Antibody variants against archaeal ribosomal protein eL33

Target, the large ribosomal subunit protein eL33: MSEVKVIKGMAGTIMNYRRSRHTQHTRHILIKFDGYNNDKEAAKLIGREVVWETKSGKLLRGKIVATHGRKGVVRAIFNKGLPGEALGTKLKIWK

Starting antibody Fv: VH: QVQLVQSGAEVKKPGASVKVSCKASGYTSTNHPFHWVRQAPGQGLEWIGYIGGLTGETYYNQKFKNRVTMTRDTSTSTAYMELSRLRSEDTAVYYCARYIHSSGSGDTLEVIWGQGTTLTVSS VL: DIQMTQSPSSLSASVGDRVTITCKASQSIISDGDNQLNWYQQKPGKAPKLLIYAASKLASGVPSRFSGSGSGTDFTLTISPVQAEDFATYYCQQLYLDPSTFGAGTKLELK

In silico complex, binder last:
């Protein structure tokens, strides 16, 4: 089984689903990266920084903190809440 | 100084297509969004969509979905908007705008507009 | 879609006056403390010019007689004192949801 390589600039999709546990739920984002299709491979993304761009070009930063489920989805926590249109859009690995 | 220079005025018949260019001059990078906005005669501003600086992904106002395509050429710092199946109500001035956000100097925004491109659609 | 309602649609003022222009969003446009609202000035035959971003932050090179205030849904642009070069049309824009939307505009005319 070949290892999946984590590449700076690799794009992921913000999933259209979020579950709220407290007042800052818009900062907790589920992300799917192409090529990471199980929790074992997705775990290799934990600790990576991600960046999302607003309409005005502001870069919002987050960190992947955990896997979510068994199909390669990860959860990231962002420094600020993302605006409503972020769901279903692309972001990139920064570090 | 950064300037956006747009292509010249166009006159088109219904059913045709138009492609407007928007070239950034001066020292700039390509990692800032380009927005497109239009203004019909005597009317307000209408957002068409944008192409993201980070991912190069496009996001279109649903009103124009399936008729608009936005692209960019990073080597020439040029953005393009193509509008197809033109109608008389597409007669407007079309603007590009570059949104330049800088977080390192106190979270500032600069919006640079092109001079506008007049499109007339008439039979 | 978020509707942006500007009022008044037009107003007359003299040089030296204080004017206020309001913009109301059909839903809140604040994200994590940041209001996603810009104000623009447009003169006939010219492209818009950014005046205010994030509801209250003055754009570079814009005179301090322009100010913005408000949060959530209700926003105000204030010009005090009005100068001869300020007679123009003013637009608000929300950048919170797709599609981004503008108010219908407020024309400031010389009395």
């Amino acid at each position: 089984m070949s290892e999946v390589k984590v590449i700076k600039g690799m794009a992921g999709t913000i999933m259209n689903y979020r579950r709220s546990r407290h007042t800052q739920h818009t900062r907790h984002i589920l992300i799917k990266f192409d090529g990471y299709n199980n929790d074992k491979e997705a775990a290799k993304l934990i600790g990576r920084e991600v960046v999302w761009e607003t309409k005005s070009g502001k870069l919002l930063r987050g960190k992947i903190v955990a896997t979510h489920g068994r199909k390669g989805v990860v959860r990231a926590i962002f420094n600020k809440g993302l605006p409503g249109e972020a769901l279903g859009t692309k972001l990139k690995i920064w570090k | 100084q950064v300037q956006l220079v747009q292509s010249g005025a166009e006159v088109k018949k219904p059913g045709a297509s138009v492609k407007v260019s928007c070239k950034a001059s001066g020292y700039t990078s390509t990692n800032h969004p380009f927005h497109w906005v239009r203004q019909a005669p005597g009317q307000g501003l209408e957002w068409i969509g944008y192409i993201g600086g980070l991912t190069g992904e496009t996001y279109y106002n649903q009103k124009f979905k399936n008729r608009v395509t936005m692209t960019r050429d990073t080597s020439t710092s040029t953005a393009y908007m193509e509008l197809s199946r033109l109608r008389s109500e597409d007669t407007a001035v079309y603007y590009c705008a570059r949104y330049i956000h800088s977080s390192g100097s106190g979270d500032t925004l600069e919006v640079i507009w092109g001079q506008g491109t007049t499109l007339t659609v008439s039979s | 879609d978020i509707q942006m309602t500007q009022s008044p649609s037009s107003l007359s003022a003299s040089v030296g006056d204080r004017v206020t222009i309001t913009c109301k969003a059909s839903q809140s446009i604040i994200s994590d403390g940041d209001n996603q609202l810009n104000w623009y000035q447009q003169k006939p035959g010219k492209a818009p010019k950014l005046l205010i971003y994030a509801a209250s932050k003055l754009a570079s090179g814009v005179p301090s007689r322009f100010s913005g205030s408000g949060s959530g849904t209700d926003f105000t642009l204030t010009i005090s004192p009005v100068q001869a070069e300020d007679f123009a049309t003013y637009y608000c824009q929300q950048l919170y949801l797709d599609p981004s939307t503008f108010g219908a505009g407020t024309k400031l005319e010389l009395k």

The site centers on the target's Lys55–Ser56 turn and its flanking strands, from Val51 to Leu60. It extends to the target strand carrying Thr89 to Trp94 and to a patch formed by Lys80, Pro83 and Glu85. Numbering is sequential along each chain and follows no antibody scheme. All structures and changes in binding are computed predictions, and none has been checked by experiment. Each design is compared with its parent, the best design up to that point.

The first design combines heavy-chain E57Q and H101Y. In the parent, the glutamate rests against target Lys90 and the histidine against target Gly57 and Lys58. The modelled interface improves, and both substitutions are carried forward. The glutamine touches target Thr89 and hydrogen-bonds to the Lys90 backbone, while the tyrosine keeps the histidine's partners. The new bond or the broader ring may be responsible, but their effects cannot be separated.

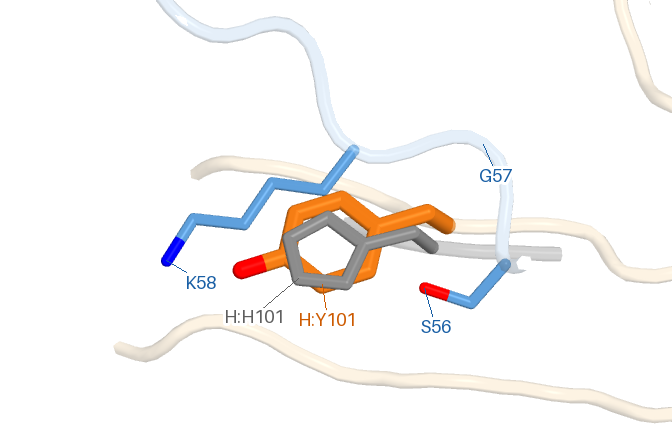
Heavy-chain H101Y, with the old side chain in gray, the new one in orange, and target Ser56, Gly57 and Lys58 in blue. Dashes in these pictures mark polar contacts in a single prediction; some don't hold up in repeat predictions, and the text doesn't count them.

Heavy-chain Y50E replaces a ring that lies against target Lys55. The calculation strongly disfavors it and yields no reliable pose. Although an acid might seem a natural partner for lysine, this position probably needs an aromatic surface against the lysine's hydrocarbon stem.

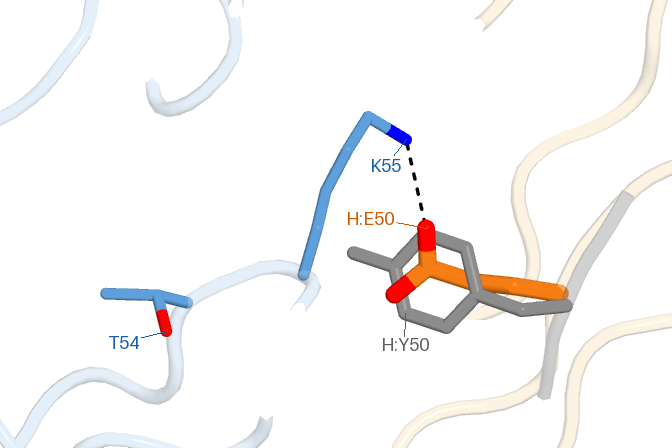
Heavy-chain Y50E beside target Thr54 and Lys55.

Heavy-chain L109N changes a CDR-H3 leucine in contact with target Ser56. The modelled interface deteriorates sharply, and the antibody's placement becomes uncertain. A polar amide may be a poor replacement for nonpolar bulk that supports the loop.

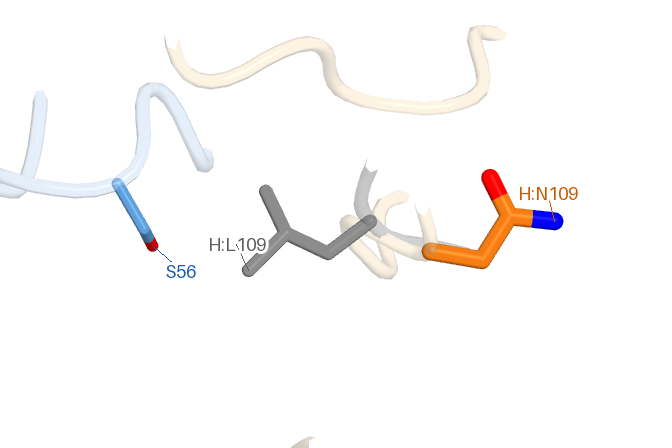
Heavy-chain L109N, overlaid on the parent's pose, near target Ser56.

Light-chain Y96D alters a tyrosine that only grazes target Lys55 and Glu85. The calculation shows little preference, and the parent is retained. The aspartate is just as peripheral, which may explain the tolerance, although heavy-chain Gln57 loses its hydrogen bond and heavy-chain Leu109 its contact with the target.

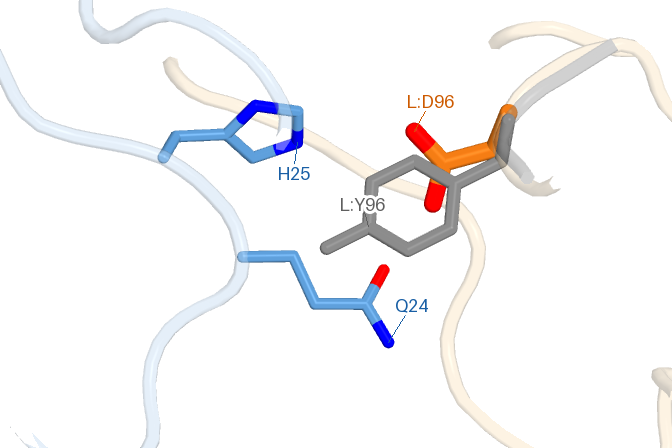
Light-chain Y96D, shown with target Gln24 and His25.

Heavy-chain Y101L exchanges the ring covering target Gly57 and Lys58 for a branched side chain. This design is heavily disfavored by the calculation and has no dependable pose. Glycine leaves the target backbone exposed, and a flat ring probably fits over it better than leucine does.

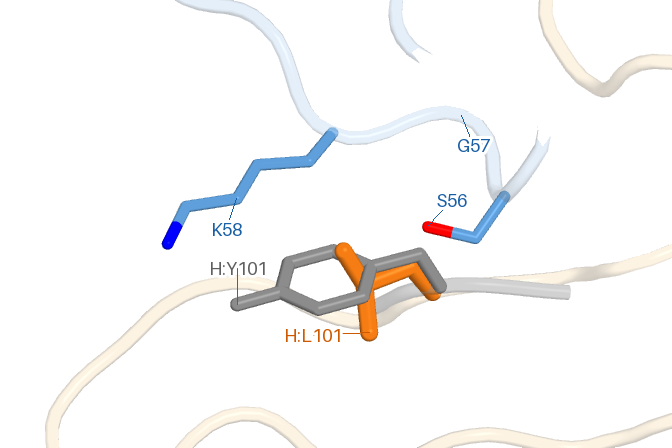
Heavy-chain Y101L next to target Ser56, Gly57 and Lys58.

Light-chain L97P puts proline in place of a leucine that brushes target Lys55 and Glu85. The calculation favors the substitution, and this design becomes the parent. Proline itself hardly meets the target, but light-chain Leu95 gains a backbone hydrogen bond to target Lys55, and light-chain Tyr96 settles against target Pro83. The salt bridge to target Lys58 also passes from light-chain Asp34 to Asp32. Proline likely acts indirectly, by restricting CDR-L3 to a shape that positions its neighbors well.

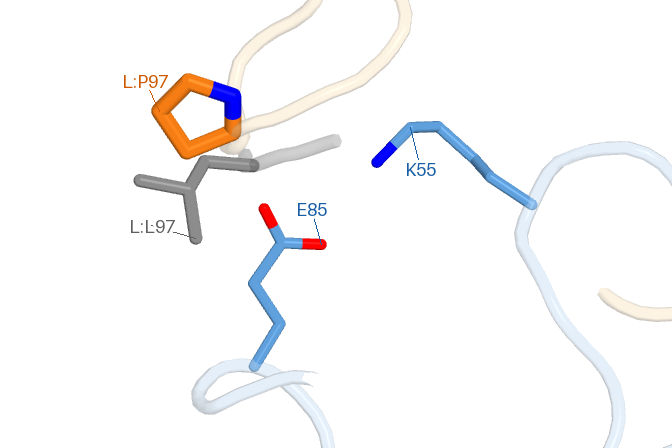
Light-chain L97P near target Lys55 and Glu85.

Light-chain D98N neutralizes an aspartate that forms a salt bridge with target Lys55 and, through its backbone, a hydrogen bond with the similarly charged target Glu85. The modelled interface improves, so the substitution joins the parent. Asparagine keeps the backbone bond, hydrogen-bonds to the lysine and fits closely against both residues, while heavy-chain Pro33 also reaches the lysine. Relief of repulsion between the acids plausibly outweighs the lost salt bridge.

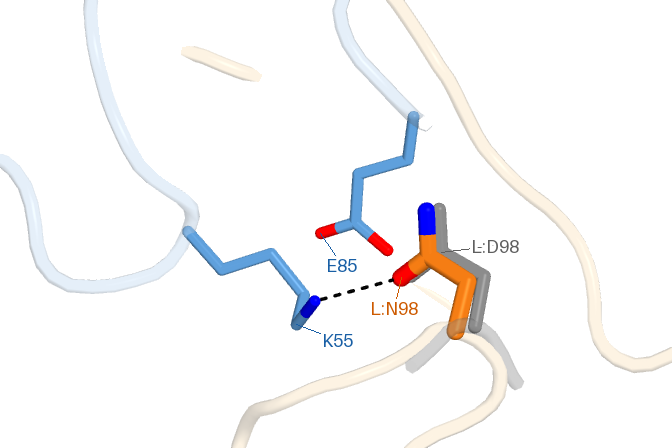
Light-chain D98N with target Lys55 and Glu85.

Light-chain Y96K replaces the tyrosine that now leans on target Pro83 and Glu85. The calculation disfavors it by a wide margin and gives no trustworthy pose. Aspartate was tolerated here in an earlier parent, so either the ring matters more now that it is engaged, or a positive charge is unwelcome near target Lys55.

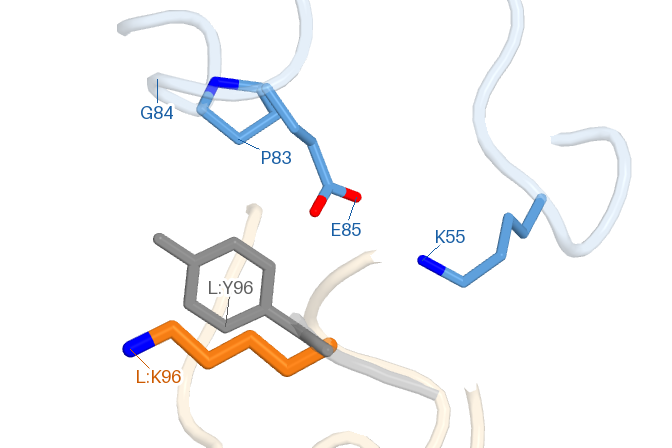
Light-chain Y96K, overlaid on the parent's pose, with target Lys55, Pro83, Gly84 and Glu85.

Heavy-chain L54W comes together with light-chain Y96N. The leucine nestles among target Val51, Trp52, Glu53 and Lys92, with its backbone hydrogen-bonded to the last two, and the tyrosine touches target Pro83 and Glu85. The modelled interface deteriorates severely, leaving no credible pose. Tryptophan may crowd the leucine's niche, though loss of the tyrosine ring could also be the cause.

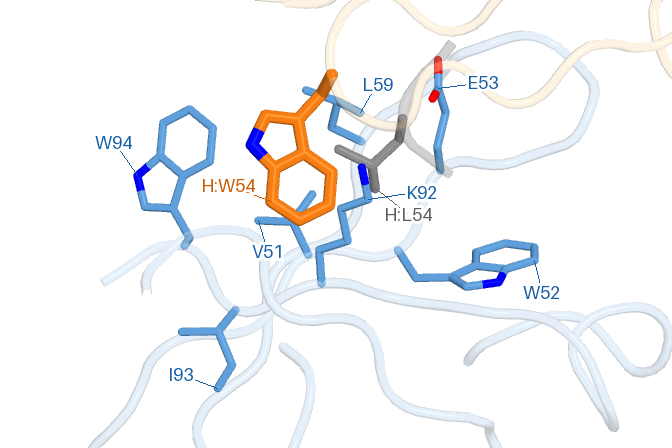
Heavy-chain L54W among target Val51, Trp52, Glu53, Leu59, Lys92 and Trp94.

Heavy-chain L54I changes the same leucine, and light-chain N98K accompanies it, replacing the amide that contacts target Lys55 and Glu85. The pair is strongly disfavored by the calculation, and its contacts cannot be assigned. Isoleucine's branching near the backbone could disturb the fit, and the new lysine could repel target Lys55, but neither substitution is tested alone.

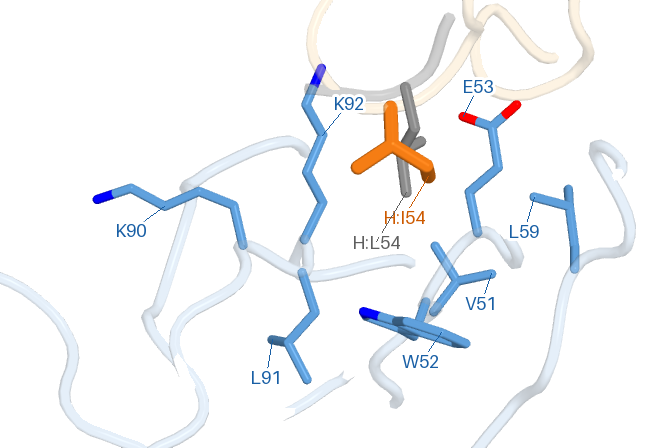
Heavy-chain L54I with target Val51, Trp52, Glu53 and Lys92.

Light-chain N98W places an indole where asparagine links target Lys55 and Glu85. A large deterioration of the modelled interface follows. The pose shifts, with tryptophan bonding to the target's Lys55 backbone and touching Ser56. Some heavy-chain contacts appear, but heavy-chain His35 loses its bond to that backbone and heavy-chain Pro33 leaves target Glu53 and Lys55. The ring seems too bulky for the parent's arrangement around the turn.

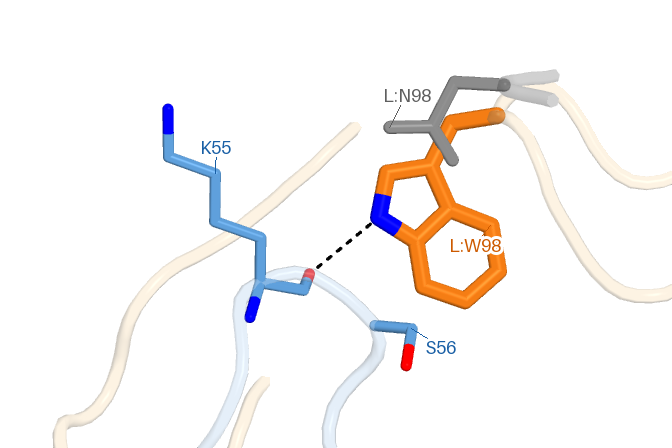
Light-chain N98W near target Lys55 and Ser56, with the parent overlaid on the new pose.

Heavy-chain L54R introduces a long, charged side chain where leucine meets target Val51, Trp52, Glu53 and Lys92. The calculation disfavors it. The backbone hydrogen bonds survive, but arginine lies along target Glu53, Leu59 and Trp94, and heavy-chain Pro33 and Thr55 lose contacts. Its flexible stem probably replaces only part of the leucine's compact fit.

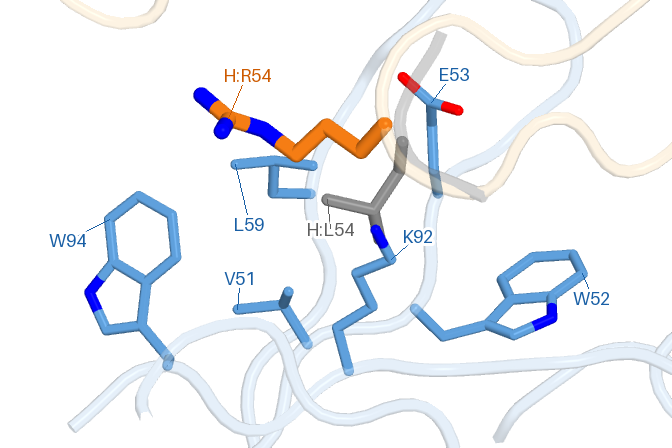
Heavy-chain L54R among target Val51, Trp52, Glu53, Leu59, Lys92 and Trp94.

Light-chain P97T replaces the proline, which has only glancing contact with target Lys55 and Glu85. The modelled interface deteriorates. Threonine's backbone gains a hydrogen bond to target Lys55, yet heavy-chain Pro33 and light-chain Asn98 lose their close fit to that lysine, and light-chain Tyr96 parts from target Glu85. This is consistent with proline organizing the loop.

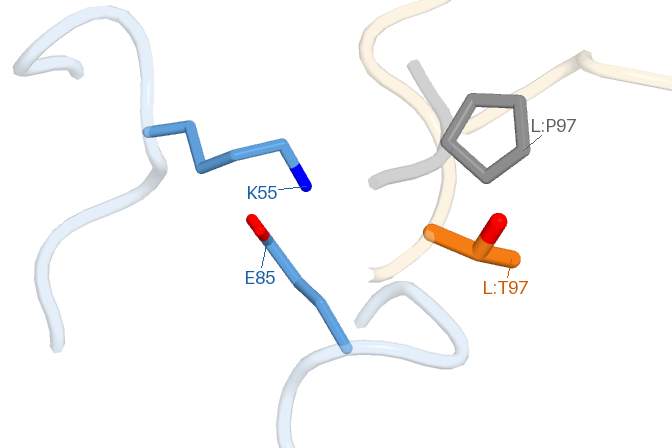
Light-chain P97T beside target Lys55 and Glu85.

Heavy-chain Y99F removes the hydroxyl from a ring touching target Ser56. The modelled interface is essentially unchanged in quality, and the parent stays. Phenylalanine makes the same contact, suggesting that the hydroxyl contributes little.

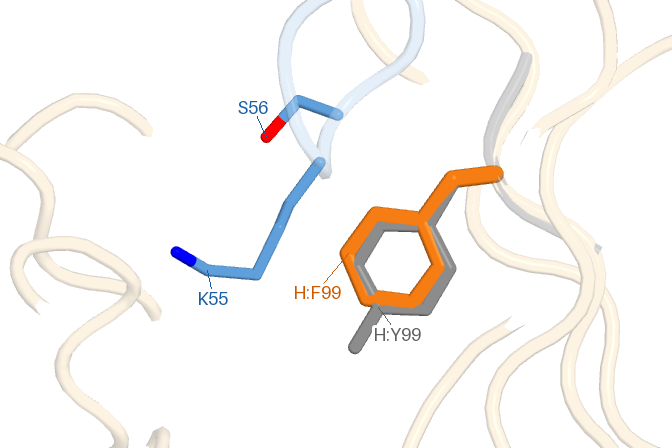
Heavy-chain Y99F near target Lys55 and Ser56.

Heavy-chain P33W is paired with light-chain D32Y. The proline sits against target Glu53 and Lys55 through Gly57, while the aspartate touches target Leu60 and forms salt bridges with Lys58 and Lys80. The calculation heavily disfavors the combination. Tryptophan hydrogen-bonds to target Glu53, but heavy-chain Gly53 loses its backbone bond to that residue. Tyrosine contacts target Thr54 and Leu60 without the salt bridges, although light-chain Asp34 picks up target Lys58. Crowding and lost charge pairing are both plausible causes.

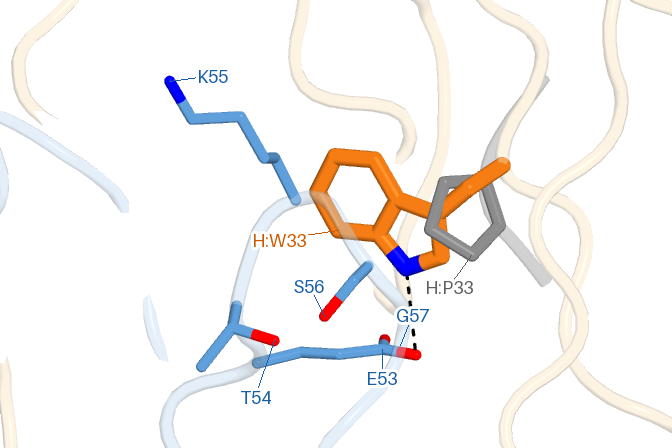
Heavy-chain P33W along target Glu53, Thr54, Lys55, Ser56 and Gly57.

Heavy-chain Y99L and light-chain Y96M replace rings that contact, respectively, target Ser56 and target Pro83 and Glu85. The modelled interface deteriorates greatly. Leucine still reaches the serine, but methionine gives up the tyrosine's contacts, and packing around target Lys55 loosens. Aromatic shape may matter at either position or at both.

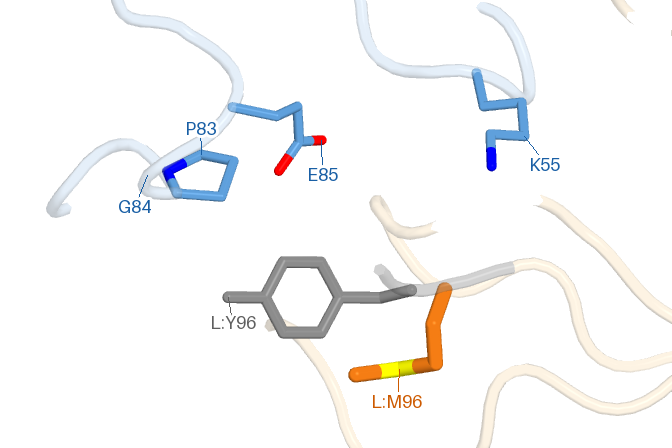
Light-chain Y96M with target Lys55, Pro83, Gly84 and Glu85.

Heavy-chain L54D puts an acid in the leucine's place among target Val51, Trp52, Glu53 and Lys92. It is strongly disfavored by the calculation, and no reliable pose emerges. Aspartate likely sacrifices nonpolar contact while bringing a negative charge close to target Glu53, which would explain why it fares worse than arginine.

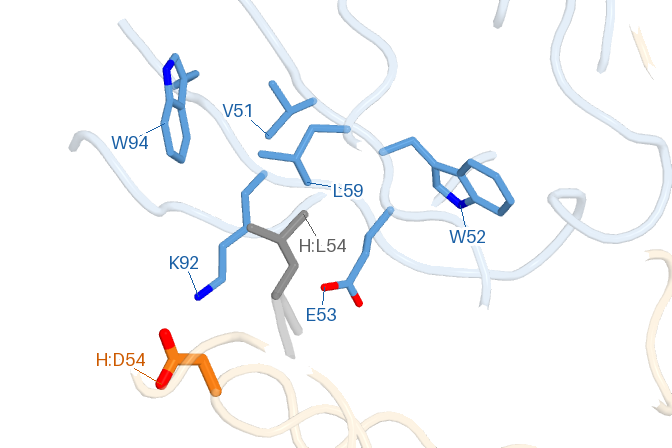
Heavy-chain L54D, overlaid on the parent's pose, with target Val51, Trp52, Glu53 and Lys92.

Light-chain D32E and Y96N lengthen the acid paired with target Lys58 and Lys80 and remove the ring beside target Pro83 and Glu85. The modelled interface deteriorates steeply, and the pose is too uncertain for contacts to explain why. Both designs containing Y96N do poorly, but each has another substitution, so the cause remains open.

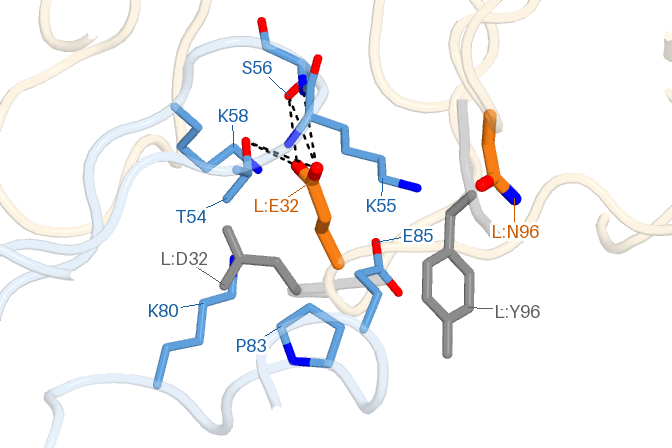
Light-chain D32E and Y96N with target Lys55, Lys58, Lys80, Pro83 and Glu85.

The best design overall carries heavy-chain E57Q and H101Y with light-chain L97P and D98N. The calculation strongly favors it over the start and models its interface with confidence.

Its sequence: VH: QVQLVQSGAEVKKPGASVKVSCKASGYTSTNHPFHWVRQAPGQGLEWIGYIGGLTGQTYYNQKFKNRVTMTRDTSTSTAYMELSRLRSEDTAVYYCARYIYSSGSGDTLEVIWGQGTTLTVSS VL: DIQMTQSPSSLSASVGDRVTITCKASQSIISDGDNQLNWYQQKPGKAPKLLIYAASKLASGVPSRFSGSGSGTDFTLTISPVQAEDFATYYCQQLYPNPSTFGAGTKLELK

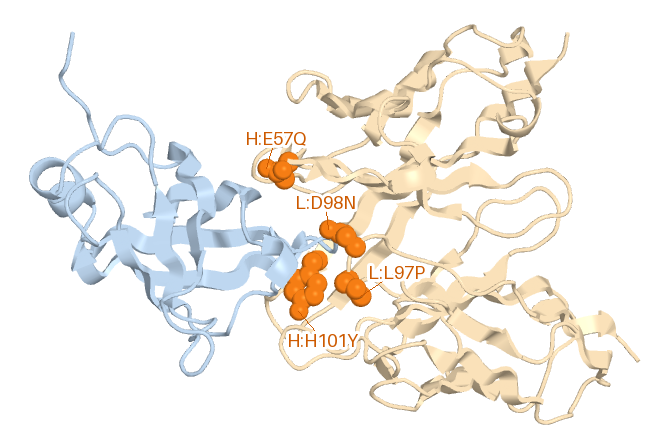
The whole final complex, with the target in pale blue, the antibody in pale orange and the side chains that differ from the start as orange spheres.

The predictions favor a binder that encloses target Lys55 with heavy-chain Pro33, His35 and Tyr50 and light-chain Leu95 and Asn98. A small neutral amide suits light-chain position 98, between the target's opposite charges, and proline is preferred just before it. They also favor leucine at heavy-chain 54, against the target strands, and a flat ring at heavy-chain 101, over target Gly57. Tyrosine and phenylalanine serve about equally at heavy-chain 99, while heavy-chain Leu109 and light-chain Tyr96 are best retained. Light-chain Asp32 complements target Lys58 and Lys80, though its contribution is never isolated. The calculation argues against charge at heavy-chain 54, an acid at heavy-chain 50, lysine at light-chain 96 and a bulky ring at light-chain 98. Although the site is rich in lysine, close fit appears to count for more in predicted binding than added negative charge.